# Designing a minibinder for a thioredoxin family protein

The target is a thioredoxin family protein from Apilactobacillus xinyiensis.

Target sequence: MNKFIEINDENFKEHTSNGYVLVDFRADWCPPCLMMNSVMEKVIDNTDFNDIKFLSVNIDKNNEVANEHDISSIPTFLLMKDGKIMNRLTGLQTTKNMSNVLYDLIK

Starting binder sequence: DLEEELRVRAVKETFGNGLITAIEEGLSAETLRRAVRMAKNFVKDIKDPELRAEAREEARKGKRSFREELKKAAEKDPEKKELYDEIFNQ

Predicted structure:
């Protein structure tokens, strides 16, 4: 079963350099981030996405990575393949839209 | 202050499209209640008076649209009806 793994400024590159990755830039105070938790539970349950590594970055604790990627609103989702950013989404997403974007990533 | 700007954007997202999208996605009444409570706490805690006024205005506008959408959802969902009554009939 897929789970979000919280990462930080020190290990971001290690976790994101290989394979398919979704990174959720978020904060504990963020209402649309809270709403997005329920959406991502459904997305992660889709076994078609078992090869995707789901990561989160708390921007209050990890401002180097957030600044490096120009995170100017939250939630922000970086979709990555082998260390390369393939797509970027901001704000609350539906399960349908997030799934469609993830299918495009792994295609 | 970048943190306050991000908070204002989160309030705008919550009350703009976020709550409507959350109803369409079928998020639980509990999730919606927590998001609204969190957003209201943010508006109160914004220190810059111009940003706080902006956040308050966005919240007012968003609550009107949210009320209509939540009322529709409440016709089909007892949990959403309880949420509607809690937010709009207290």
């Amino acid at each position: 079963m897929n789970k979000f793994i919280e990462i930080n400024d020190e290990n971001f590159k290690e976790h994101t350099s290989n394979g398919y990755v979704l990174v959720d830039f978020r904060a504990d105070w963020c209402p649309p981030c809270l709403m997005m938790n329920s959406v991502m539970e459904k997305v992660i349950d889709n076994t078609d996405f078992n090869d995707i590594k789901f990561l989160s970055v708390n921007i209050d604790k990890n401002n180097e990575v957030a600044n490096e990627h120009d995170i100017s609103s939250i939630p922000t989702f970086l979709l990555m393949k082998d260390g390369k950013i393939m797509n970027r989404l901001t704000g609350l997403q539906t399960t349908k839209n997030m799934s469609n974007v993830l299918y495009d990533l792994i295609k | 202050d970048l943190e306050e700007e991000l908070r204002v954007r989160a309030v705008k997202e919550t009350f703009g499209n976020g709550l409507i999208t959350a109803i369409e996605e079928g998020l639980s009444a509990e999730t919606l209640r927590r998001a609204v409570r969190m957003a209201k706490n943010f508006v109160k805690d914004i220190k810059d008076p111009e940003l706080r006024a902006e956040a308050r205005e966005e919240a007012r506008k968003g609550k009107r649209s949210f009320r209509e959408e939540l009322k529709k959802a409440a016709e089909k969902d007892p949990e959403k009806k309880e949420l509607y009554d809690e937010i709009f009939n207290q």

All structures and effects described here are computational predictions, judged at the binding interface, rather than measurements.

## 1. Glu3Asp + Leu27Tyr + Arg34Tyr

Is the Glu3Asp + Leu27Tyr + Arg34Tyr variant predicted to bind better than the parent sequence, worse, or the same? Much worse, so the starting binder stays.

In the parent, Glu3 on the binder's first helix lies near the like-charged target Asp60, loop residue Leu27 rests on target Met35, and second-helix Arg34 leans on target Leu34. Aspartate keeps the negative charge, and the tyrosines may crowd the surface, but the variant has no reliable placement from which to tell.

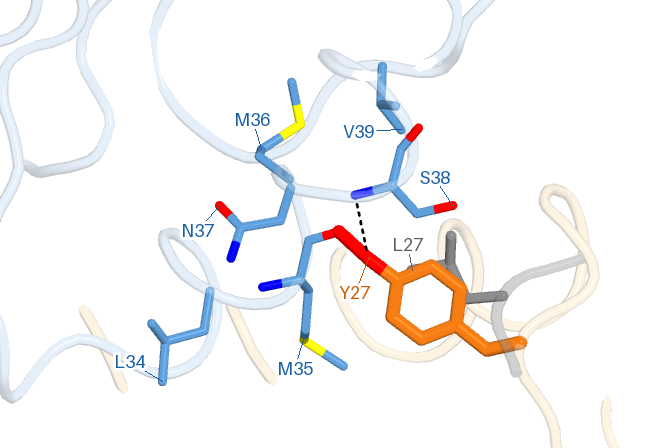
Leu27Tyr near target Leu34, Met35, Ser38 and Val39, with the old side chain gray, the new one orange and target residues blue. Only one of the repeated predictions is pictured each time, with dashes for its possible hydrogen bonds; the text counts only contacts that most of the models share.

## 2. Glu13Asp + Leu32Gln

True or false: Glu13Asp + Leu32Gln would outperform the parent sequence in predicted binding. False, it would underperform, and the parent stays.

First-helix Glu13 touches target Pro32 and hydrogen-bonds to the backbone of target Leu92, while second-helix Leu32 only grazes target Met35. The shorter aspartate may not reach its partner, and glutamine may weaken the binder's core. The variant's position is too uncertain to check either idea.

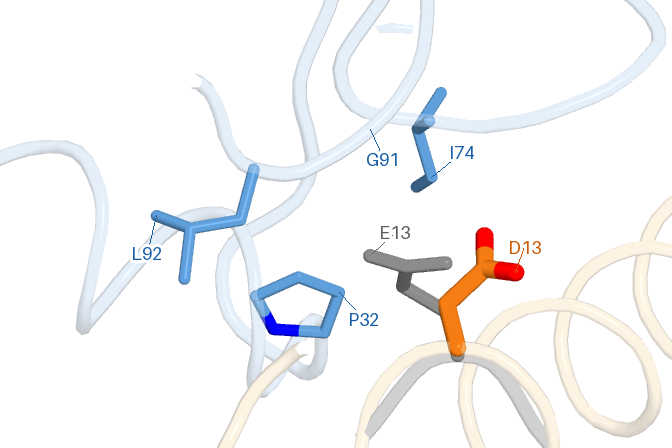
Glu13Asp beside target Pro32, Ile74, Gly91 and Leu92.

## 3. Glu13Gln + Leu19Phe + Met38Leu

How does Glu13Gln + Leu19Phe + Met38Leu affect the predicted thermodynamic favourability of binding? It goes up, and this variant becomes the parent sequence.

Gln13 trades the old contacts for a hydrogen bond to the backbone of target Ile74. Its neutral amide can donate as well as accept, which may suit exposed backbone. First-helix Phe19 covers target Met35, as leucine did. Second-helix Leu38 keeps target Trp29 and Pro31 and exchanges Cys30 for Leu34, staying on a nonpolar patch. No single mutation can be credited.

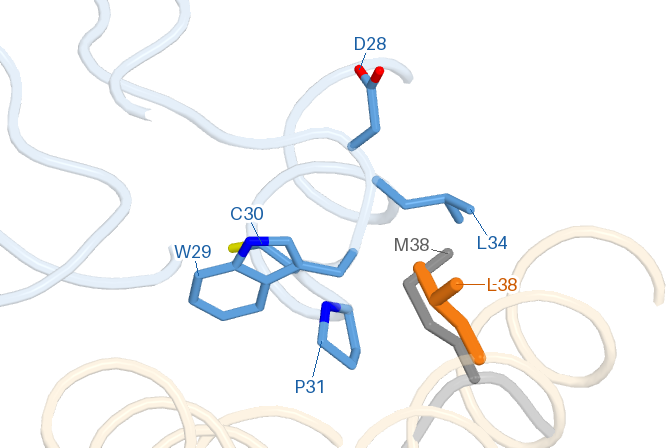
Met38Leu beside target Trp29, Cys30, Pro31 and Leu34.

## 4. Ala22Leu + Leu27Phe + Ala35Arg

Is Ala22Leu + Leu27Phe + Ala35Arg a good or bad idea for binding? A bad one: predicted binding drops, and the parent stays.

The binder settles differently. Second-helix Ala35 sat against target Met35, whereas Arg35 lies on target Trp29 and forms a salt bridge with Asp60. Phe27 leaves target Met35 and Ser38 and only brushes Asp60. First-helix position 22 loses its faint contact with target Met35 and Leu92. The larger side chains probably do not fit around that methionine.

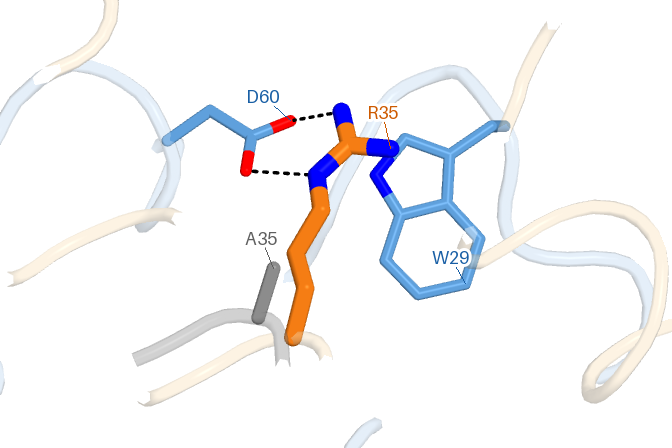
Ala35Arg with target Trp29 and Asp60, the old binder laid onto the new pose.

## 5. Arg52Lys + Lys63Leu

With Arg52Lys + Lys63Leu, is predicted binding better, worse, or the same? Worse, so the parent sequence stays.

Both positions lie on the binder's third helix, and neither holds a lasting target contact before or after. Elsewhere, binder Leu6 loses target Ser73 and binder Leu38 loses target Trp29. The effect appears indirect, and the contacts do not reveal its origin.

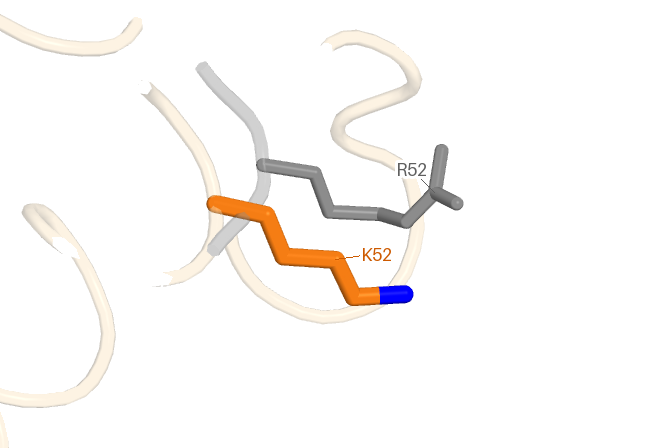
Arg52Lys, with no target residue close enough to be drawn.

## 6. Phe19Tyr + Thr21Ser + Leu38Tyr

True or false: Phe19Tyr + Thr21Ser + Leu38Tyr is expected to outbind the parent sequence. False, it falls far short and is dropped.

In the parent, Phe19 covers target Met35, first-helix Thr21 meets target Leu92, and Leu38 nestles against target Trp29, Pro31 and Leu34. The variant cannot be placed reliably. Adding hydroxyls and bulk to these nonpolar contacts, while removing threonine's methyl group, plausibly spoils the fit.

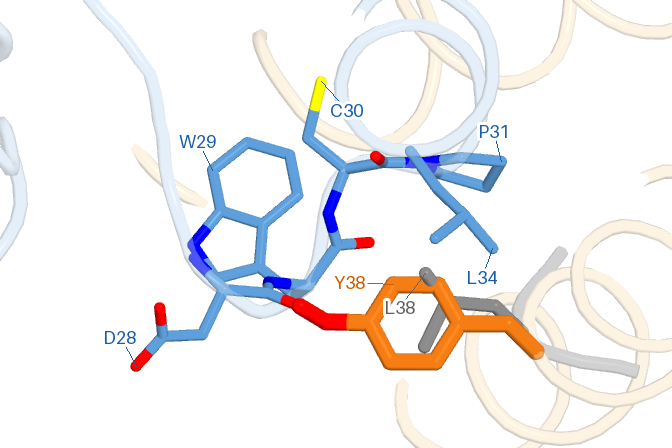
Leu38Tyr beside target Trp29, Cys30, Pro31 and Leu34.

## 7. Leu6Phe + Glu25Asn + Phe42Trp

What does Leu6Phe + Glu25Asn + Phe42Trp do to the computed favourability of binding? It goes down sharply, and the parent stays.

First-helix Glu25 touches target Val39 and Thr94, hydrogen-bonds to Thr95 and forms a salt bridge with Lys42. Asparagine is shorter and uncharged. First-helix Leu6 and second-helix Phe42 both touch target Trp29, where larger rings may not fit. With no dependable model of this complex, these remain inferences.

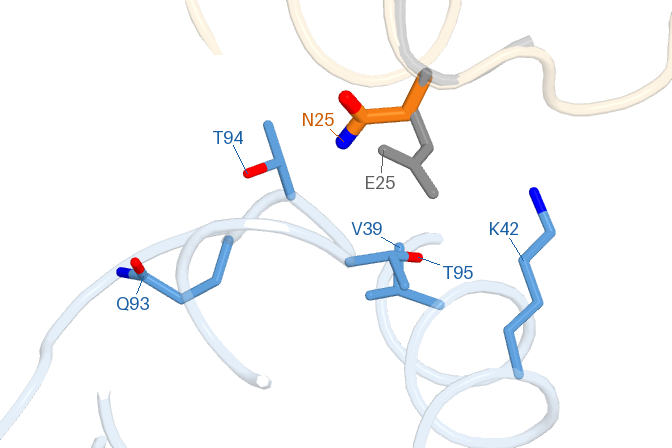
Glu25Asn near target Val39, Lys42, Thr94 and Thr95, the variant laid onto the earlier design's pose.

## 8. Phe42Thr + Lys63Leu

How about Phe42Thr + Lys63Leu: good idea or bad? A very good one. Predicted affinity rises greatly, and this becomes the parent sequence.

Binder Phe42 lay against target Trp29 and Pro31. The smaller Thr42 instead hydrogen-bonds to the Trp29 backbone, and binder Gln13 picks up target Pro32 and a hydrogen bond to the Leu92 backbone, suggesting better seating. Leu63 remains off the interface and also appeared in the losing trial 5. That points to threonine, although it is not tested alone.

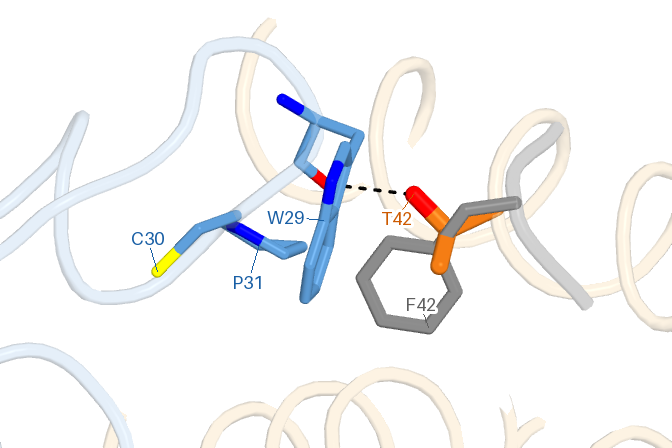
Phe42Thr beside target Trp29, Cys30 and Pro31.

## 9. Arg9Gln + Thr14Val

Does the Arg9Gln + Thr14Val variant bind better, worse, or the same in the prediction? About the same, so the parent sequence stays.

On the first helix, Gln9 loses arginine's hydrogen bond to the backbone of target Ser72, while the more hydrophobic Val14 keeps target Pro31 and adds Met35. Other contacts shuffle: binder Thr31 swaps target Met35 for a hydrogen bond to Ser38, and binder Glu25 loses its salt bridge. Gains and losses seem to cancel.

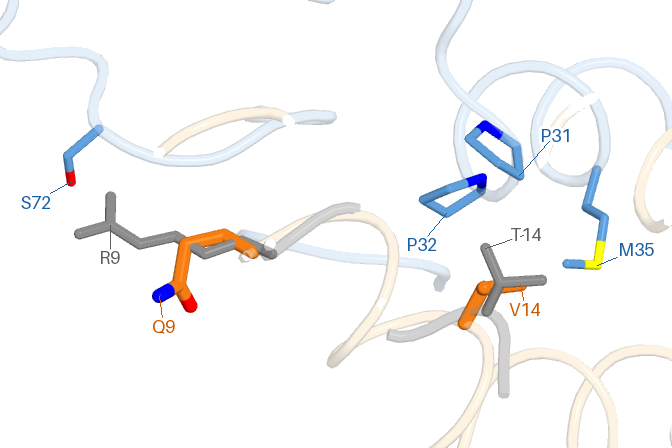
Thr14Val and Arg9Gln with target Pro31, Pro32, Met35 and Ser72.

## 10. Gly18Ala + Glu25His

True or false: Gly18Ala + Glu25His would beat the parent sequence in modelled binding. False, it would trail badly, and the parent stays.

First-helix Ala18 makes firmer contact with target Leu92 than glycine did. His25, however, retains only target Thr94, giving up Val39 and the polar links to Lys42 and Thr95. Binder Thr31 also leaves target Met35. Losing glutamate's network is the likeliest cause.

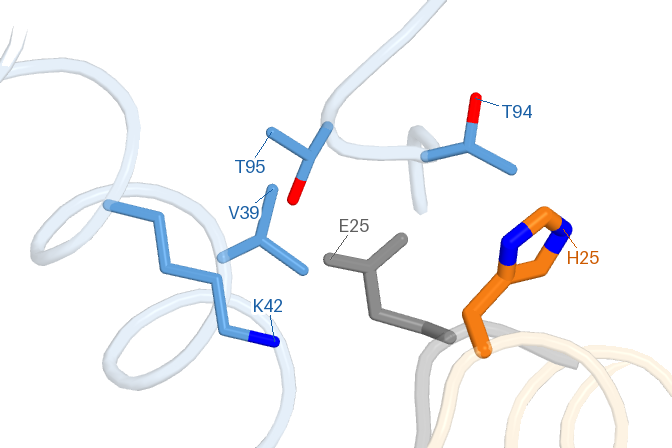
Glu25His beside target Val39, Lys42, Thr94 and Thr95.

## 11. Ala10Arg + Ala35Gly

How does the predicted favourability of binding respond to Ala10Arg + Ala35Gly? It falls steeply, and the parent stays.

First-helix Ala10 sits just within reach of target Trp29, Pro31 and Pro32, probably leaving little room for arginine. Gly35 removes the methyl group that met target Met35 and may loosen the binder's second helix. No trustworthy arrangement emerges to separate these effects.

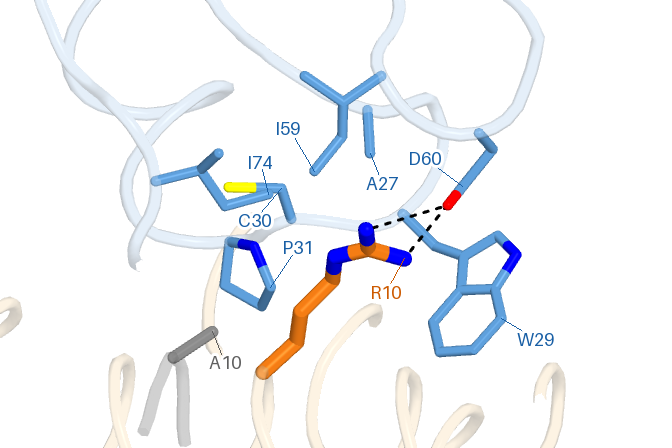
Ala10Arg near target Trp29, Pro31, Ile59 and Asp60.

## 12. Leu6Tyr + Gln13Leu + Ala22Ser

Is Leu6Tyr + Gln13Leu + Ala22Ser a good move for binding? No, predicted binding drops, and the parent stays.

Tyr6 keeps target Trp29, Ser72 and Ser73, adds Ile59 and Ile71, and hydrogen-bonds to the Ile71 backbone. Leu13 keeps target Gly91 but loses Pro32 and the hydrogen bonds to Ile74 and Leu92. Ser22 remains as marginal as alanine. A bulky nonpolar group beside polar backbone may cost more than tyrosine gains.

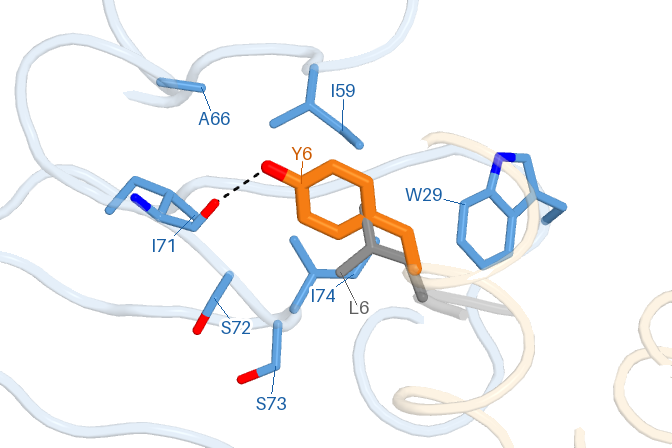
Leu6Tyr with target Trp29, Ile59, Ile71, Ser72 and Ser73.

## 13. Gln13Ala + Leu27Met

Is Gln13Ala + Leu27Met expected to bind better than the parent sequence, worse, or the same? About the same, so the parent stays.

Ala13 gives up glutamine's hydrogen bonds and only skims target Pro32. The flexible Met27 keeps target Met35 and reaches Leu92, while binder Ala10 settles against target Trp29. Either the new packing compensates, or those hydrogen bonds contribute less than they appear to.

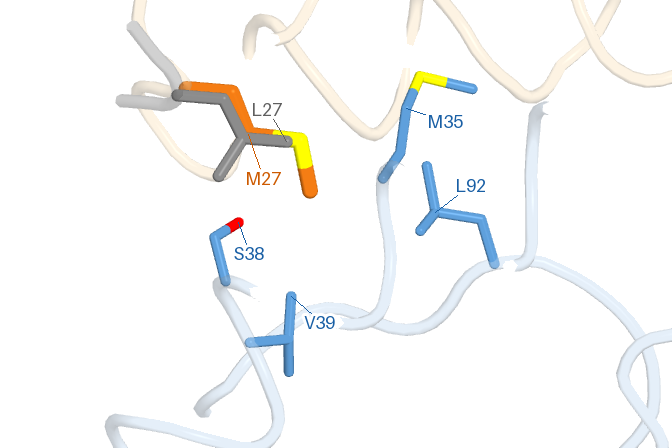
Leu27Met beside target Met35, Ser38, Val39 and Leu92.

## 14. Arg9Phe + Gln13Tyr + Leu27Tyr

True or false: Arg9Phe + Gln13Tyr + Leu27Tyr would improve predicted binding. False, it is far worse than the parent sequence, which stays.

Rings replace Arg9 and Gln13, which hydrogen-bond to the target's backbone, and Leu27, which lies on target Met35. The variant finds no convincing position. Since trials 9 and 13 tolerate losing those hydrogen bonds, bulk is the more plausible problem.

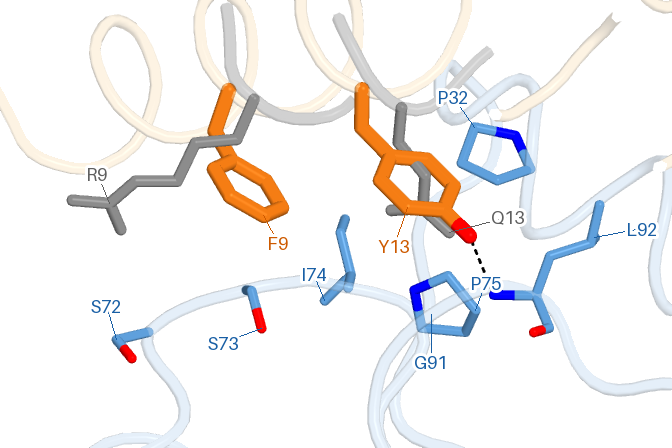
Gln13Tyr and Arg9Phe near target Pro32, Ser72, Ile74 and Leu92.

## 15. Thr14Val + Glu25Thr

Where does Thr14Val + Glu25Thr take the computed favourability of binding? Down, so the parent sequence stays.

Val14 extends from target Pro31 to Pro32 and Met35. Thr25 retains target Val39 and a backbone hydrogen bond to Lys42, but loses the salt bridge, Thr94 and Thr95. Trial 9 ties despite carrying Val14 and lacking the salt bridge, so the lost hold on those target threonines may matter most.

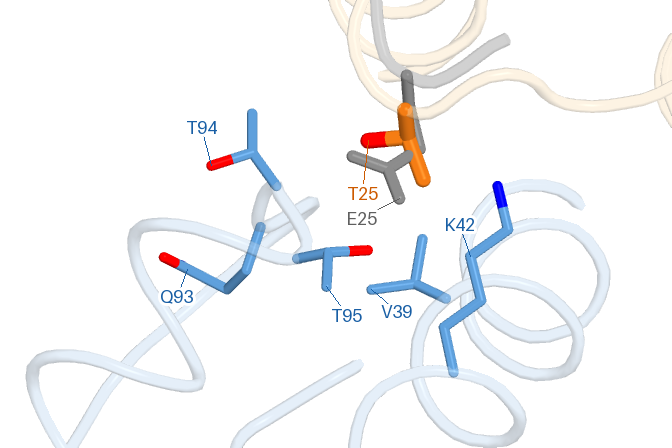
Glu25Thr beside target Val39, Lys42, Thr94 and Thr95.

## 16. Thr31Glu + Arg52Lys

Thr31Glu + Arg52Lys: good idea or bad idea for binding? A good one. Predicted affinity rises, and both mutations are kept.

Second-helix Thr31 touched target Met35, whereas the longer Glu31 hydrogen-bonds to target Ser38. Binder Ala10 and Ala22 close in on target Trp29 and Met35 respectively, and binder Gln13 gains a hydrogen bond to target Ser73. Lys52 stays away from the target, making glutamate the likelier contributor, though this is unproven.

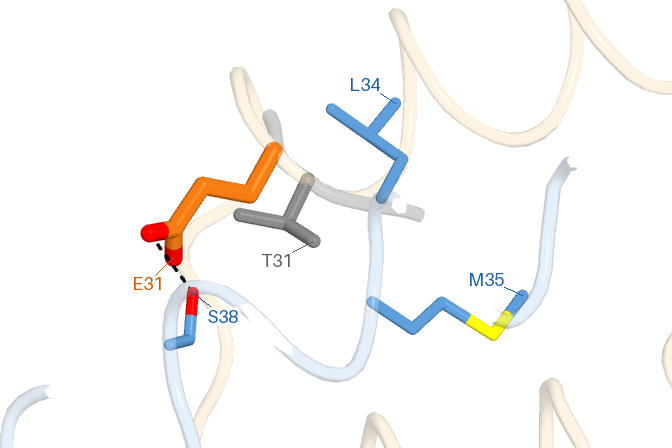
Thr31Glu beside target Leu34, Met35 and Ser38.

## What this target wants

The best design comes from trial 16 and carries Glu13Gln + Leu19Phe + Thr31Glu + Met38Leu + Phe42Thr + Arg52Lys + Lys63Leu. It is predicted to bind far better than the starting binder, with a confidently modelled interface.

Final sequence: DLEEELRVRAVKQTFGNGFITAIEEGLSAEELRRAVRLAKNTVKDIKDPELKAEAREEARKGLRSFREELKKAAEKDPEKKELYDEIFNQ

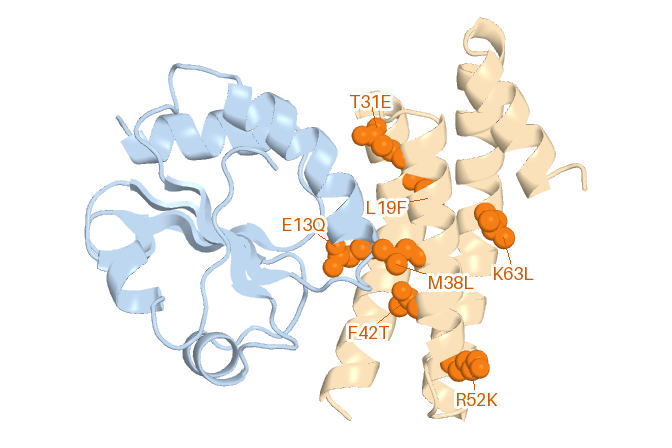
The final complex, with the target pale blue, the binder pale orange and side chains that differ from the start as orange spheres.

The predictions favor close nonpolar cover of the target's Trp29, Pro31 and Met35. Binder Leu6, Ala10 and Leu38 meet the tryptophan, with Thr14, Leu38 and Ala39 on the proline. Binder Phe19, Ala22, Leu27 and Ala35 surround the methionine. Positions 10, 22 and 35 appear to suit alanine, and position 27 leucine or methionine.

Around this patch, the predictions favor polar side chains of suitable length. Binder Glu25 engages target Lys42 and Thr95, and every variant replacing it fares worse. Small Thr42 bonds to the target's Trp29 backbone, and Glu31 reaches target Ser38. Gln13 suits the target's Ile74 and Leu92 backbone, although alanine ties when paired with Met27.

They disfavor larger rings at binder positions 6, 13, 27, 38 and 42, and arginine at 10 or 35, even where new contacts form. Because every trial combines mutations, these preferences are inferences from the overall pattern.